How does a protein grip a patch of greasy helical side chains while also satisfying the charged residues and exposed loop backbone around it? That is the problem posed by this site on D-alanine--poly(phosphoribitol) ligase subunit 2 from Gammaproteobacteria, approached here with a nanobody. None of these binders was made or assayed, so every structure and binding effect is a prediction.

Target sequence: MNDIKSRLRDFVLGELVYCEDPDAFGDDDDLLEAGLDSLGIMRLIMFAEREFDVTLPDTDIEPDTVRTLERLSRWIEAHRR

Starting nanobody: EVQLLESGGGLVQPGGSLRLSCAASGFTFYNALESWVRQAPGKGPEWVSGIKFGSEKKYYADSVKGRFTISRDNSKNTLYLQMNSLRAEDTAVYYCARLILISSDDEIIPLYRGQGTLVTVSS

Computed backbone of the complex, before any changes:
Amino acid sequence: MNDIKSRLRDFVLGELVYCEDPDAFGDDDDLLEAGLDSLGIMRLIMFAEREFDVTLPDTDIEPDTVRTLERLSRWIEAHRR
Amino acid sequence: EVQLLESGGGLVQPGGSLRLSCAASGFTFYNALESWVRQAPGKGPEWVSGIKFGSEKKYYADSVKGRFTISRDNSKNTLYLQMNSLRAEDTAVYYCARLILISSDDEIIPLYRGQGTLVTVSS
């Protein structure tokens, strides 16, 4: 259950955005405002598909889906096999 | 409609080279991230390389740095991946992908993927 969010958190804060204090970064904090750009979003999508065996839609992604760790983890939970 | 068509895959020996192409139809891509993604048999996708339109900034996964080169020809709306010093672990179906980030809160984030081209690196 919380494994998805924890693994997303580790990847995002370790690879995709700079965060001076990772322990202070909340699950509902805005990733786009934290510096998640188009490269980061592409890497995040590919990471999620690889790690959690999901496929995000081929055409359009709601910005709210990738805006926070909480929203993305909920989407993944709903779309796992 | 936007379509992406990959070509250039094939069978190559370790140490060899291939050049992949991705022809796009449709839209002008002023803010697109254009990427190569690969998927080895039985595994999930792995992002390989990307280029931001307009900025000419190029990005590579650590596993391919120094061996692969991404480029594009704007007049042909075509993305390329030059793959040198190929290894068995590079065997995969290679896809091009485009992601368009729109900064408006009410916009959707279009993501387009091609059908892929198979690269097999084997003796």
């Amino acid at each position: 259950m919380n494994d998805i969010k924890s693994r997303l958190r580790d990847f995002v804060l370790g690879e995709l955005v700079y965060c001076e204090d990772p322990d202070a970064f909340g699950d509902d904090d805005d990733l786009l405002e934290a510096g998640l750009d188009s490269l980061g979003i592409m890497r995040l999508i590919m990471f999620a598909e690889r790690e959690f065996d999901v496929t995000l839609p081929d055409t359009d992604i709601e910005p709210d889906t990738v805006r926070t760790l909480e929203r993305l983890s909920r989407w993944i939970e709903a779309h796992r096999r | 409609e936007v379509q992406l068509l990959e070509s250039g895959g094939g069978l190559v020996q370790p140490g060899g080279s291939l050049r992949l192409s991705c022809a796009a139809s449709g839209f002008t891509f002023y803010n697109a991230l254009e990427s190569w993604v690969r998927q080895a048999p039985g595994k999930g996708p792995e992002w390989v390389s990307g280029i931001k339109f307009g900025s000419e900034k190029k990005y590579y996964a650590d596993s391919v740095k120094g061996r692969f080169t991404i480029s594009r020809d704007n007049s042909k709306n075509t993305l390329y991946l030059q793959m040198n010093s190929l290894r068995a672990e590079d065997t995969a179906v290679y896809y091009c992908a485009r992601l368009i980030l729109i900064s408006s809160d009410d916009e959707i984030i279009p993501l387009y993927r091609g059908q892929g081209t198979l690269v097999t690196v084997s003796s």

Numbering runs sequentially along each chain rather than by an antibody scheme, and residues belong to the binder unless marked as the target's. Each mutant is compared with the parent, the best design so far.

## Position 33

Q: What does L33T do in CDR1?

A: It comes out ahead in the prediction and becomes the parent. Leucine lies against target S38, L39 and M42. Threonine gives up the methionine but adds a hydrogen bond to the serine, which may suit this partly polar spot. Elsewhere, L101 leaves target D37, and D105 loses its salt bridge to target R67.

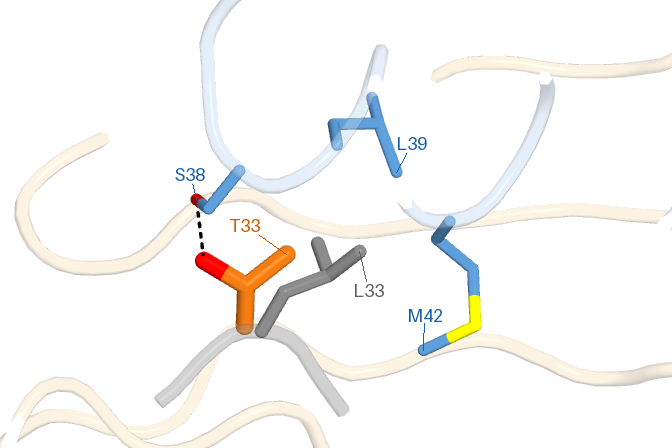
L33T beside target S38, L39 and M42, with the old side chain gray, the new one orange and target residues blue. In every panel, a dashed line is a polar contact in that particular model; some don't hold up in repeat predictions, and the text doesn't count them.

## Positions 50 and 97

Q: How do G50A in CDR2 and A97I in CDR3 fare together?

A: The mutant is far less likely to bind, by the model, and is dropped. Position 50 still only grazes target L39. Isoleucine extends position 97's contact from target M42 to M46, while L111 loses target M42. Crowding is plausible, but neither mutation can be singled out.

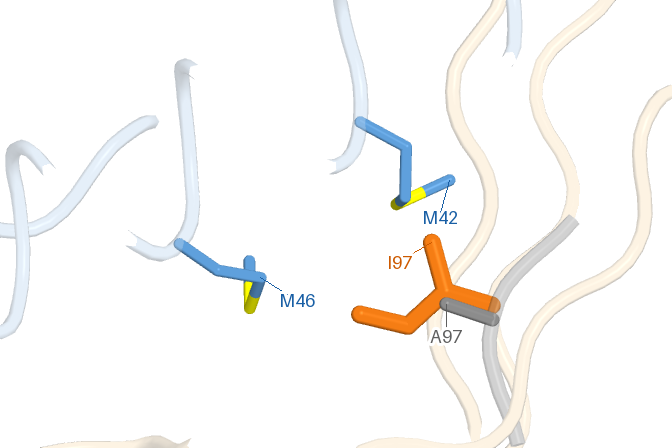
A97I with target M42 and M46.

## Positions 50 and 99

Q: What follows from G50Y combined with L99I in CDR3?

A: The pair falls far behind in the prediction, so the parent stays. G50 sits at the edge of target L39, and L99 covers target S38, I41 and M42. The mutant cannot be placed reliably on the target, leaving no trustworthy new contacts to explain the result.

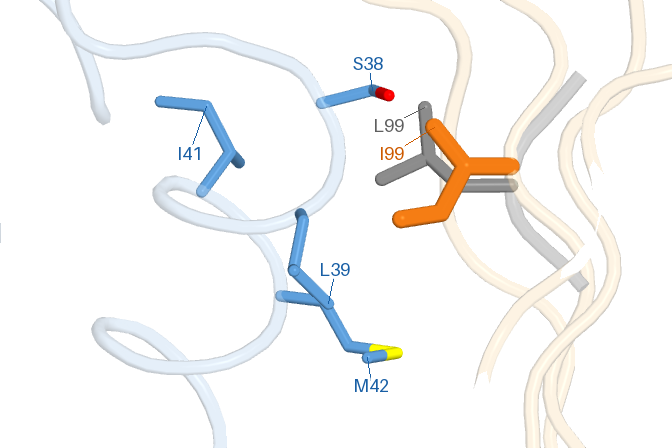
L99I with target S38, L39, I41 and M42.

## Position 111

Q: Does L111M in CDR3 change the outlook?

A: The prediction is about level, and leucine stays. Methionine preserves the packing against target M42, I45 and I61, adding target M46 and a backbone hydrogen bond with target D58. Another flexible, nonpolar side chain apparently serves, though its extra contacts bring no clear advantage.

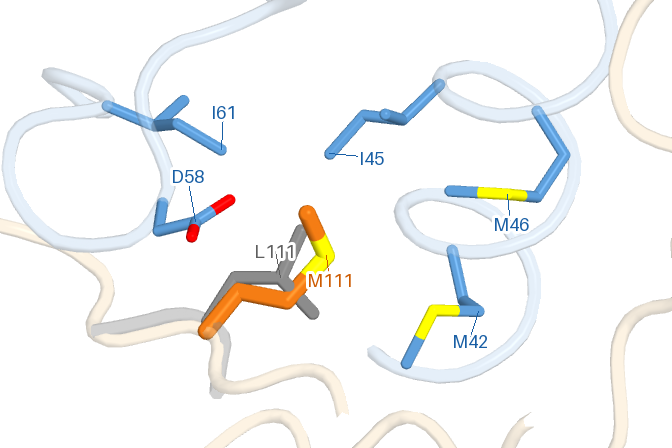
L111M among target M42, I45, M46, D58 and I61.

## Position 108

Q: What comes of shortening a CDR3 side chain with I108V?

A: By the model, binding is about as likely as before, so the mutation is not kept. Isoleucine brushes target I61 and P63, whereas valine rests against target D60. This looks like an exchange of peripheral contacts.

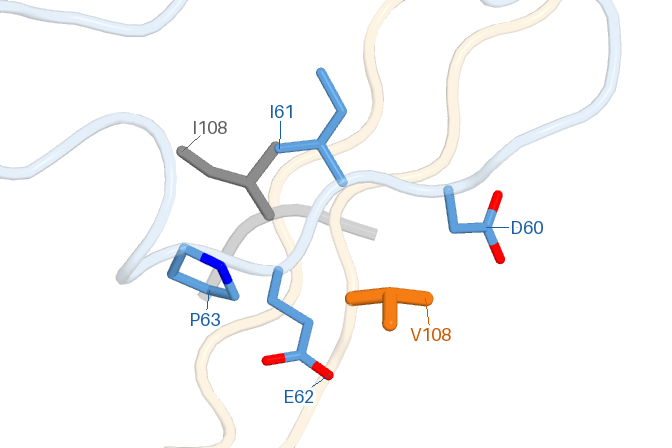
I108V near target D60, I61, E62 and P63, with the old binder laid onto the new pose.

## Position 52

Q: How does K52V in CDR2 compare with the parent?

A: It comes out behind in the prediction, and lysine stays. Both side chains touch target L39, but only lysine forms a salt bridge with target D37. Losing that charge pair is the likely cost, although framework P45 also slips off target M46.

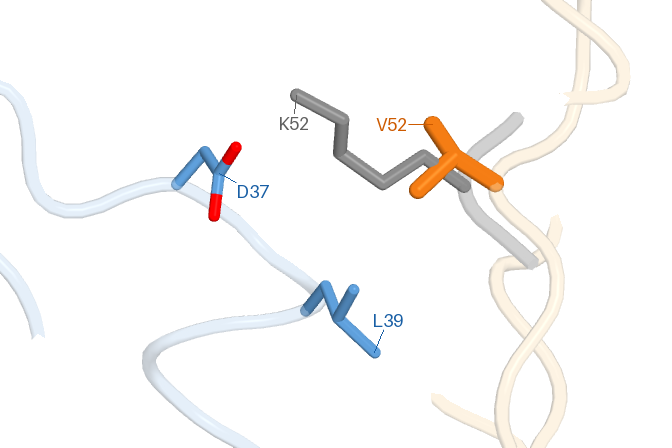
K52V with target D37 and L39.

## Position 111

Q: What is the effect of L111H?

A: The model makes this mutant far less likely to bind, and it is discarded. Of leucine's partners, target M42, I45 and I61, histidine retains only the last. S35 also loses target M42. A flat, polar ring probably fits this greasy surface poorly.

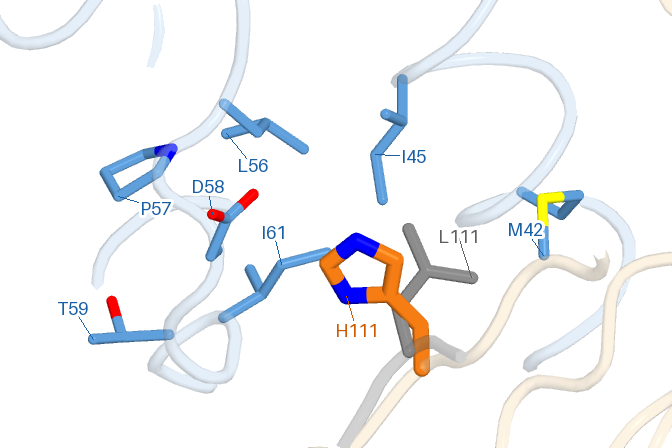
L111H with target M42, I45, L56, P57, D58, T59 and I61.

## Position 110

Q: Where does P110K in CDR3 leave the design?

A: It moves ahead in the prediction and is the new parent. Proline hardly reaches target D58, while lysine lies against target D60 and forms a salt bridge with it. A positive charge beside this acidic loop seems to outweigh L111's lost contact with target I61.

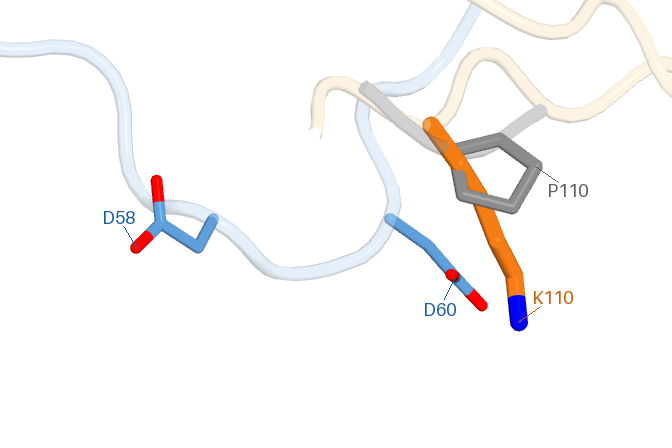
P110K beside target D58 and D60.

## Position 107

Q: What happens when E107T removes a charge from CDR3?

A: Binding becomes more likely, by the model, and the mutation is carried forward. Glutamate's salt bridge to target R67 gives way to a hydrogen bond, and threonine also nestles against target P63. Meanwhile, L111 regains target I61, and T33 hydrogen-bonds to the backbone of target L39. The shorter side chain may let the interface settle more closely.

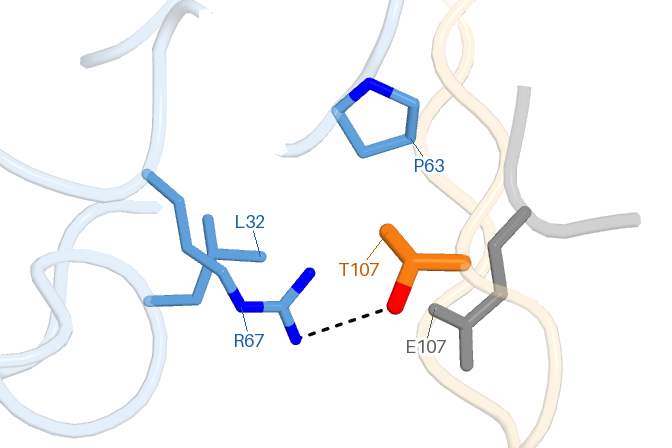
E107T with target L32, P63 and R67.

## Positions 32 and 34

Q: How does the CDR1 pair A32Q and E34D do?

A: It comes out ahead in the prediction, and both mutations join the parent. Position 32 only skims target S38 before and after, and position 34 has no lasting target contact in either form. L111 picks up target I45 while S35 loses target M42. The mutated residues' own contacts do not explain the gain, and neither can be credited alone.

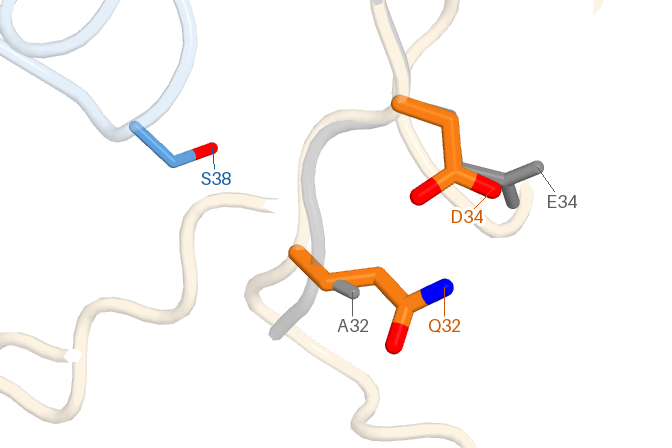
A32Q and E34D with target S38.

## Positions 32 and 109

Q: What results from Q32V together with I109S in CDR3?

A: The mutant lands far behind in the prediction and is set aside. Serine keeps the backbone hydrogen bond with target I61 but loses isoleucine's packing against target I41, I61 and P63. Valine loses a faint touch on target S38, and T33, K52 and L101 also shed contacts. The missing nonpolar bulk at 109 is a plausible cause, though it is not isolated.

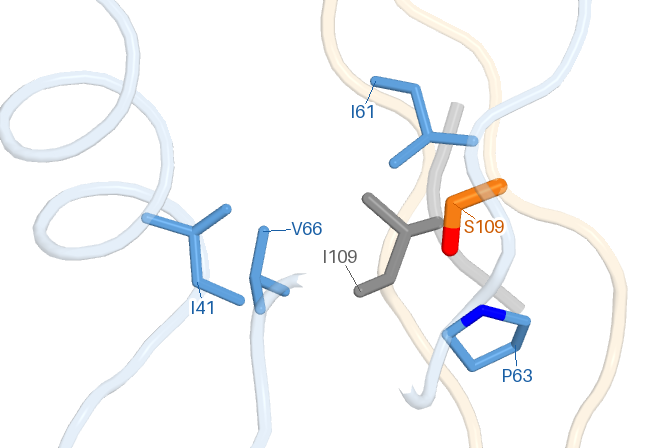
I109S with target I41, I61, P63 and V66.

## Position 99

Q: How does the design respond to L99N?

A: It is less likely to bind, by the model, so leucine remains. Asparagine still touches target S38 and M42 and adds a hydrogen bond to that serine's backbone, but it loses target I41. The new bond probably fails to repay the cost of moving an amide from water into nonpolar surroundings.

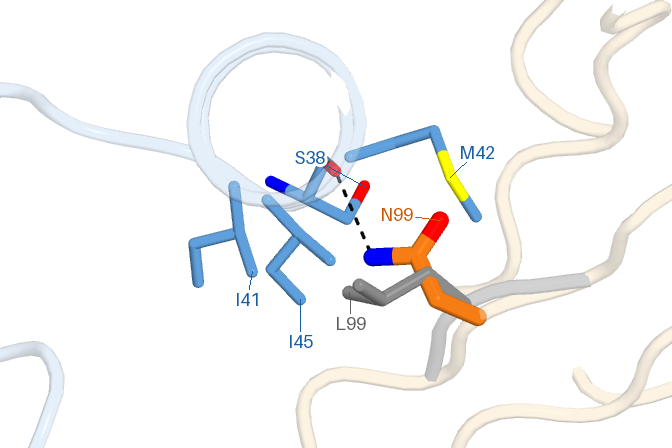
L99N among target S38, I41, M42 and I45.

## Positions 31 and 111

Q: What about N31I in CDR1 combined with L111R?

A: The prediction puts this pair far behind, and neither is kept. Isoleucine loses a glancing contact with target S38. Arginine forms salt bridges with target E49 and D58 and a hydrogen bond to the backbone of target L56, but gives up target I45, I61 and the backbone bond to target T59. R113 already serves those new partners in the parent, so arginine may sacrifice packing for redundant bonds, though N31I could contribute.

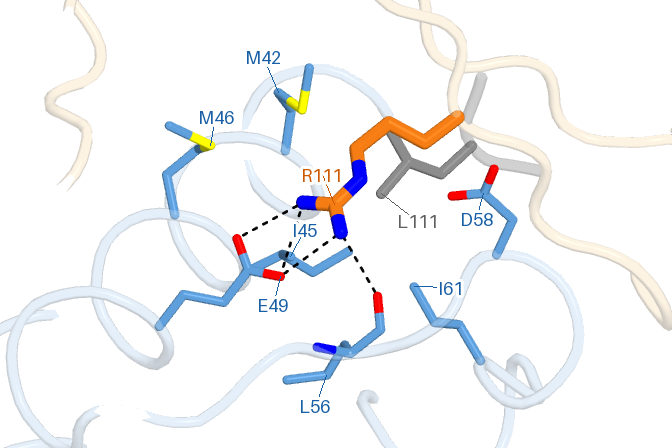
L111R with target M42, I45, M46, E49, L56, D58 and I61.

## Positions 107 and 111

Q: How do the aromatic mutations T107W and L111Y fare?

A: Together they make binding less likely, by the model, and the parent stands. Tryptophan spreads over target L32, P63 and R67 without threonine's hydrogen bond. Tyrosine trades target I45 for D58, and R113 loses its bonds to target L56 and D58. The rings may disturb nearby polar pairings, but their separate effects are unknown.

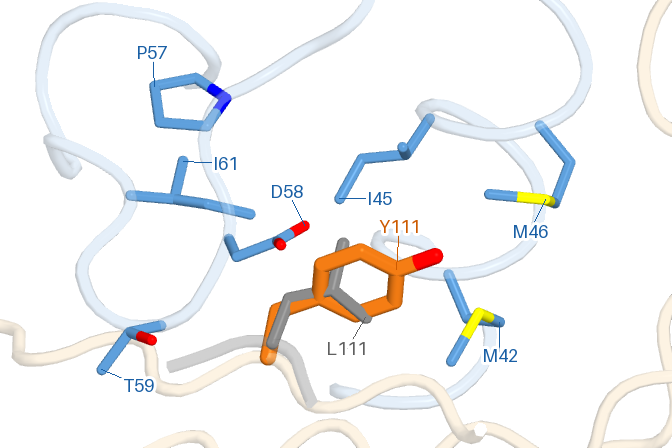
L111Y with target M42, I45, M46, P57, D58, T59 and I61.

## Position 29

Q: Does F29Y in CDR1 make a difference?

A: The two designs come out about even in the prediction, and phenylalanine stays. Neither ring holds a contact with the target, so the added hydroxyl presumably has little to act on. S35 regains target M42 without evident benefit.

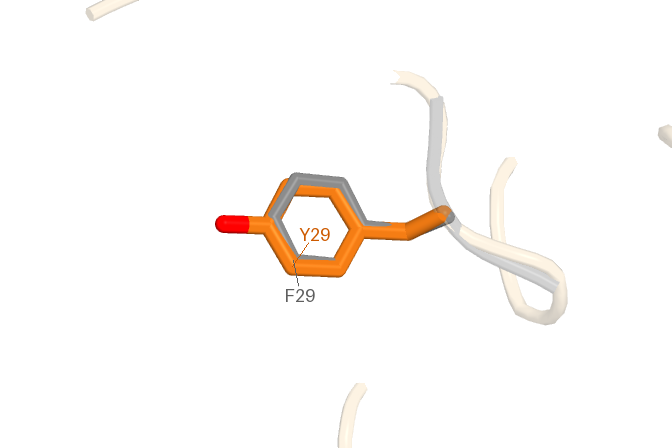
F29Y, with no target residue close enough to be drawn.

## Positions 103 and 108

Q: What do S103L and I108K do in CDR3?

A: The mutant is about as likely to bind as the parent, by the model, and is not adopted. Neither original residue engages the target steadily. Leucine stays clear too, lysine just brushes target P63, and T107's hydrogen bond to target R67 disappears at no apparent net cost.

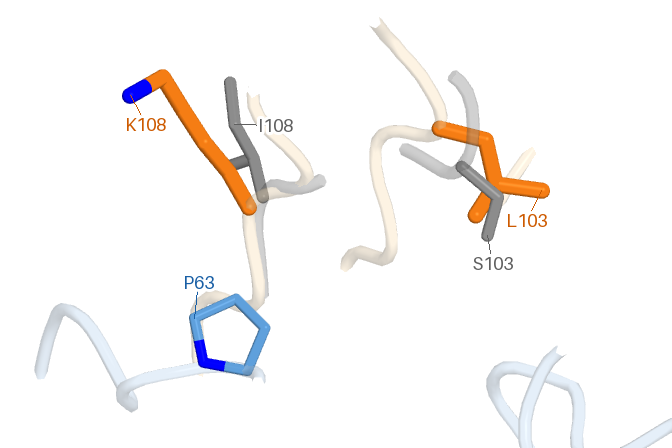
I108K and S103L with target P63.

## Position 103

Q: And what does S103L do alone?

A: It roughly ties in the prediction, so serine stays. Where serine has no steady partner, leucine makes only a fleeting contact with target L32, probably burying too little surface to matter.

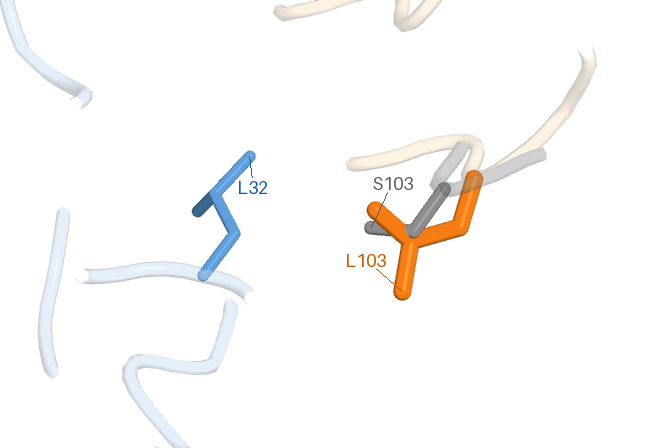
S103L near target L32.

## Positions 31 and 56

Q: How does N31D fare alongside E56G in CDR2?

A: The modelled likelihood of binding hardly moves, and the parent is retained. Asparagine only grazes target S38, whereas aspartate hydrogen-bonds to its side chain and backbone. T33's backbone bonds to that serine too, while position 56 stays off the target. Such bonds may merely replace ones made with water.

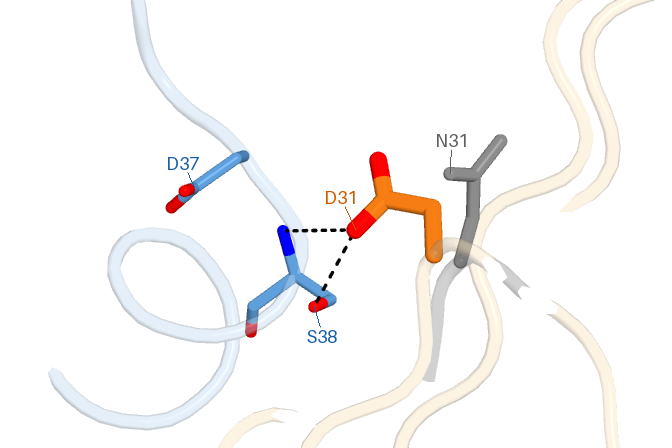
N31D beside target D37 and S38.

## Position 109

Q: What is the outcome of I109W?

A: It comes out far behind in the prediction, and isoleucine stays. Tryptophan keeps target I41 and I61, including the backbone bond, but exchanges target P63 for S38. L101 loses target D37 and I41, and T107 loses its hydrogen bond to target R67. The ring seems too large to fit without displacing its neighbors.

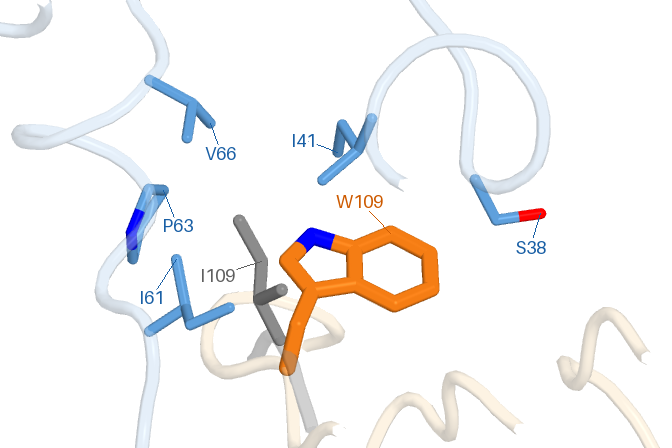
I109W with target S38, I41, I61, P63 and V66.

## The resulting design

The overall best carries A32Q, L33T, E34D, E107T and P110K. By the model, it is far more likely to bind than the starting nanobody, and its interface is predicted with confidence.

Final sequence: EVQLLESGGGLVQPGGSLRLSCAASGFTFYNQTDSWVRQAPGKGPEWVSGIKFGSEKKYYADSVKGRFTISRDNSKNTLYLQMNSLRAEDTAVYYCARLILISSDDTIIKLYRGQGTLVTVSS

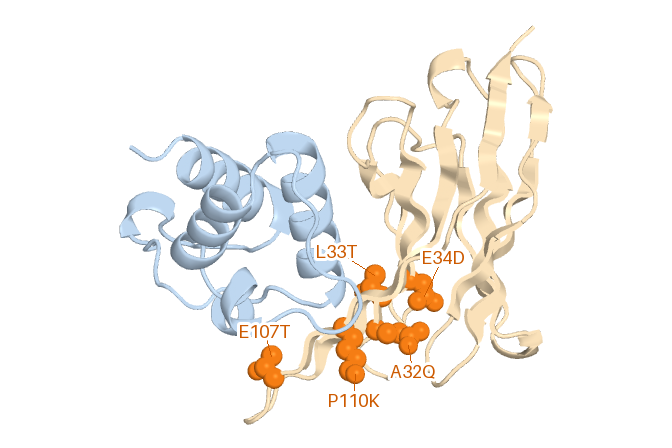
The whole final complex, with the target pale blue, the binder pale orange and the side chains that differ from the start as orange spheres.

## What this target wants

The predictions favor a nonpolar center of well-matched size. L99, I109 and L111 cover target I41, M42, I45, I61 and P63, supported by A97 and L101, while framework V37, P45 and W47 gather around target M46. Leucine is favored at 99, isoleucine at 109, and leucine or methionine at 111. The backbones of 109 and 111 also pair with the target's loop at I61 and T59.

Around that center, the predictions favor positive side chains facing acidic ones: K52 with target D37, K110 with target D60, and R113 with target E49 and D58. Threonine, which can both pack and hydrogen-bond, suits 33 and 107. Q32 and D34 are favored as a pair for unclear reasons, while the changes tried at 29, 103 and 108 matter little.

The predictions argue against removing the charge at 52, putting polar side chains at 99 or 111, or placing tryptophan at 109. Serine at 109 and added bulk at 50 or 97 are also suspect, though seen only in double mutants. An extra hydrogen bond or salt bridge appears to be a poor trade when it costs packing at the center.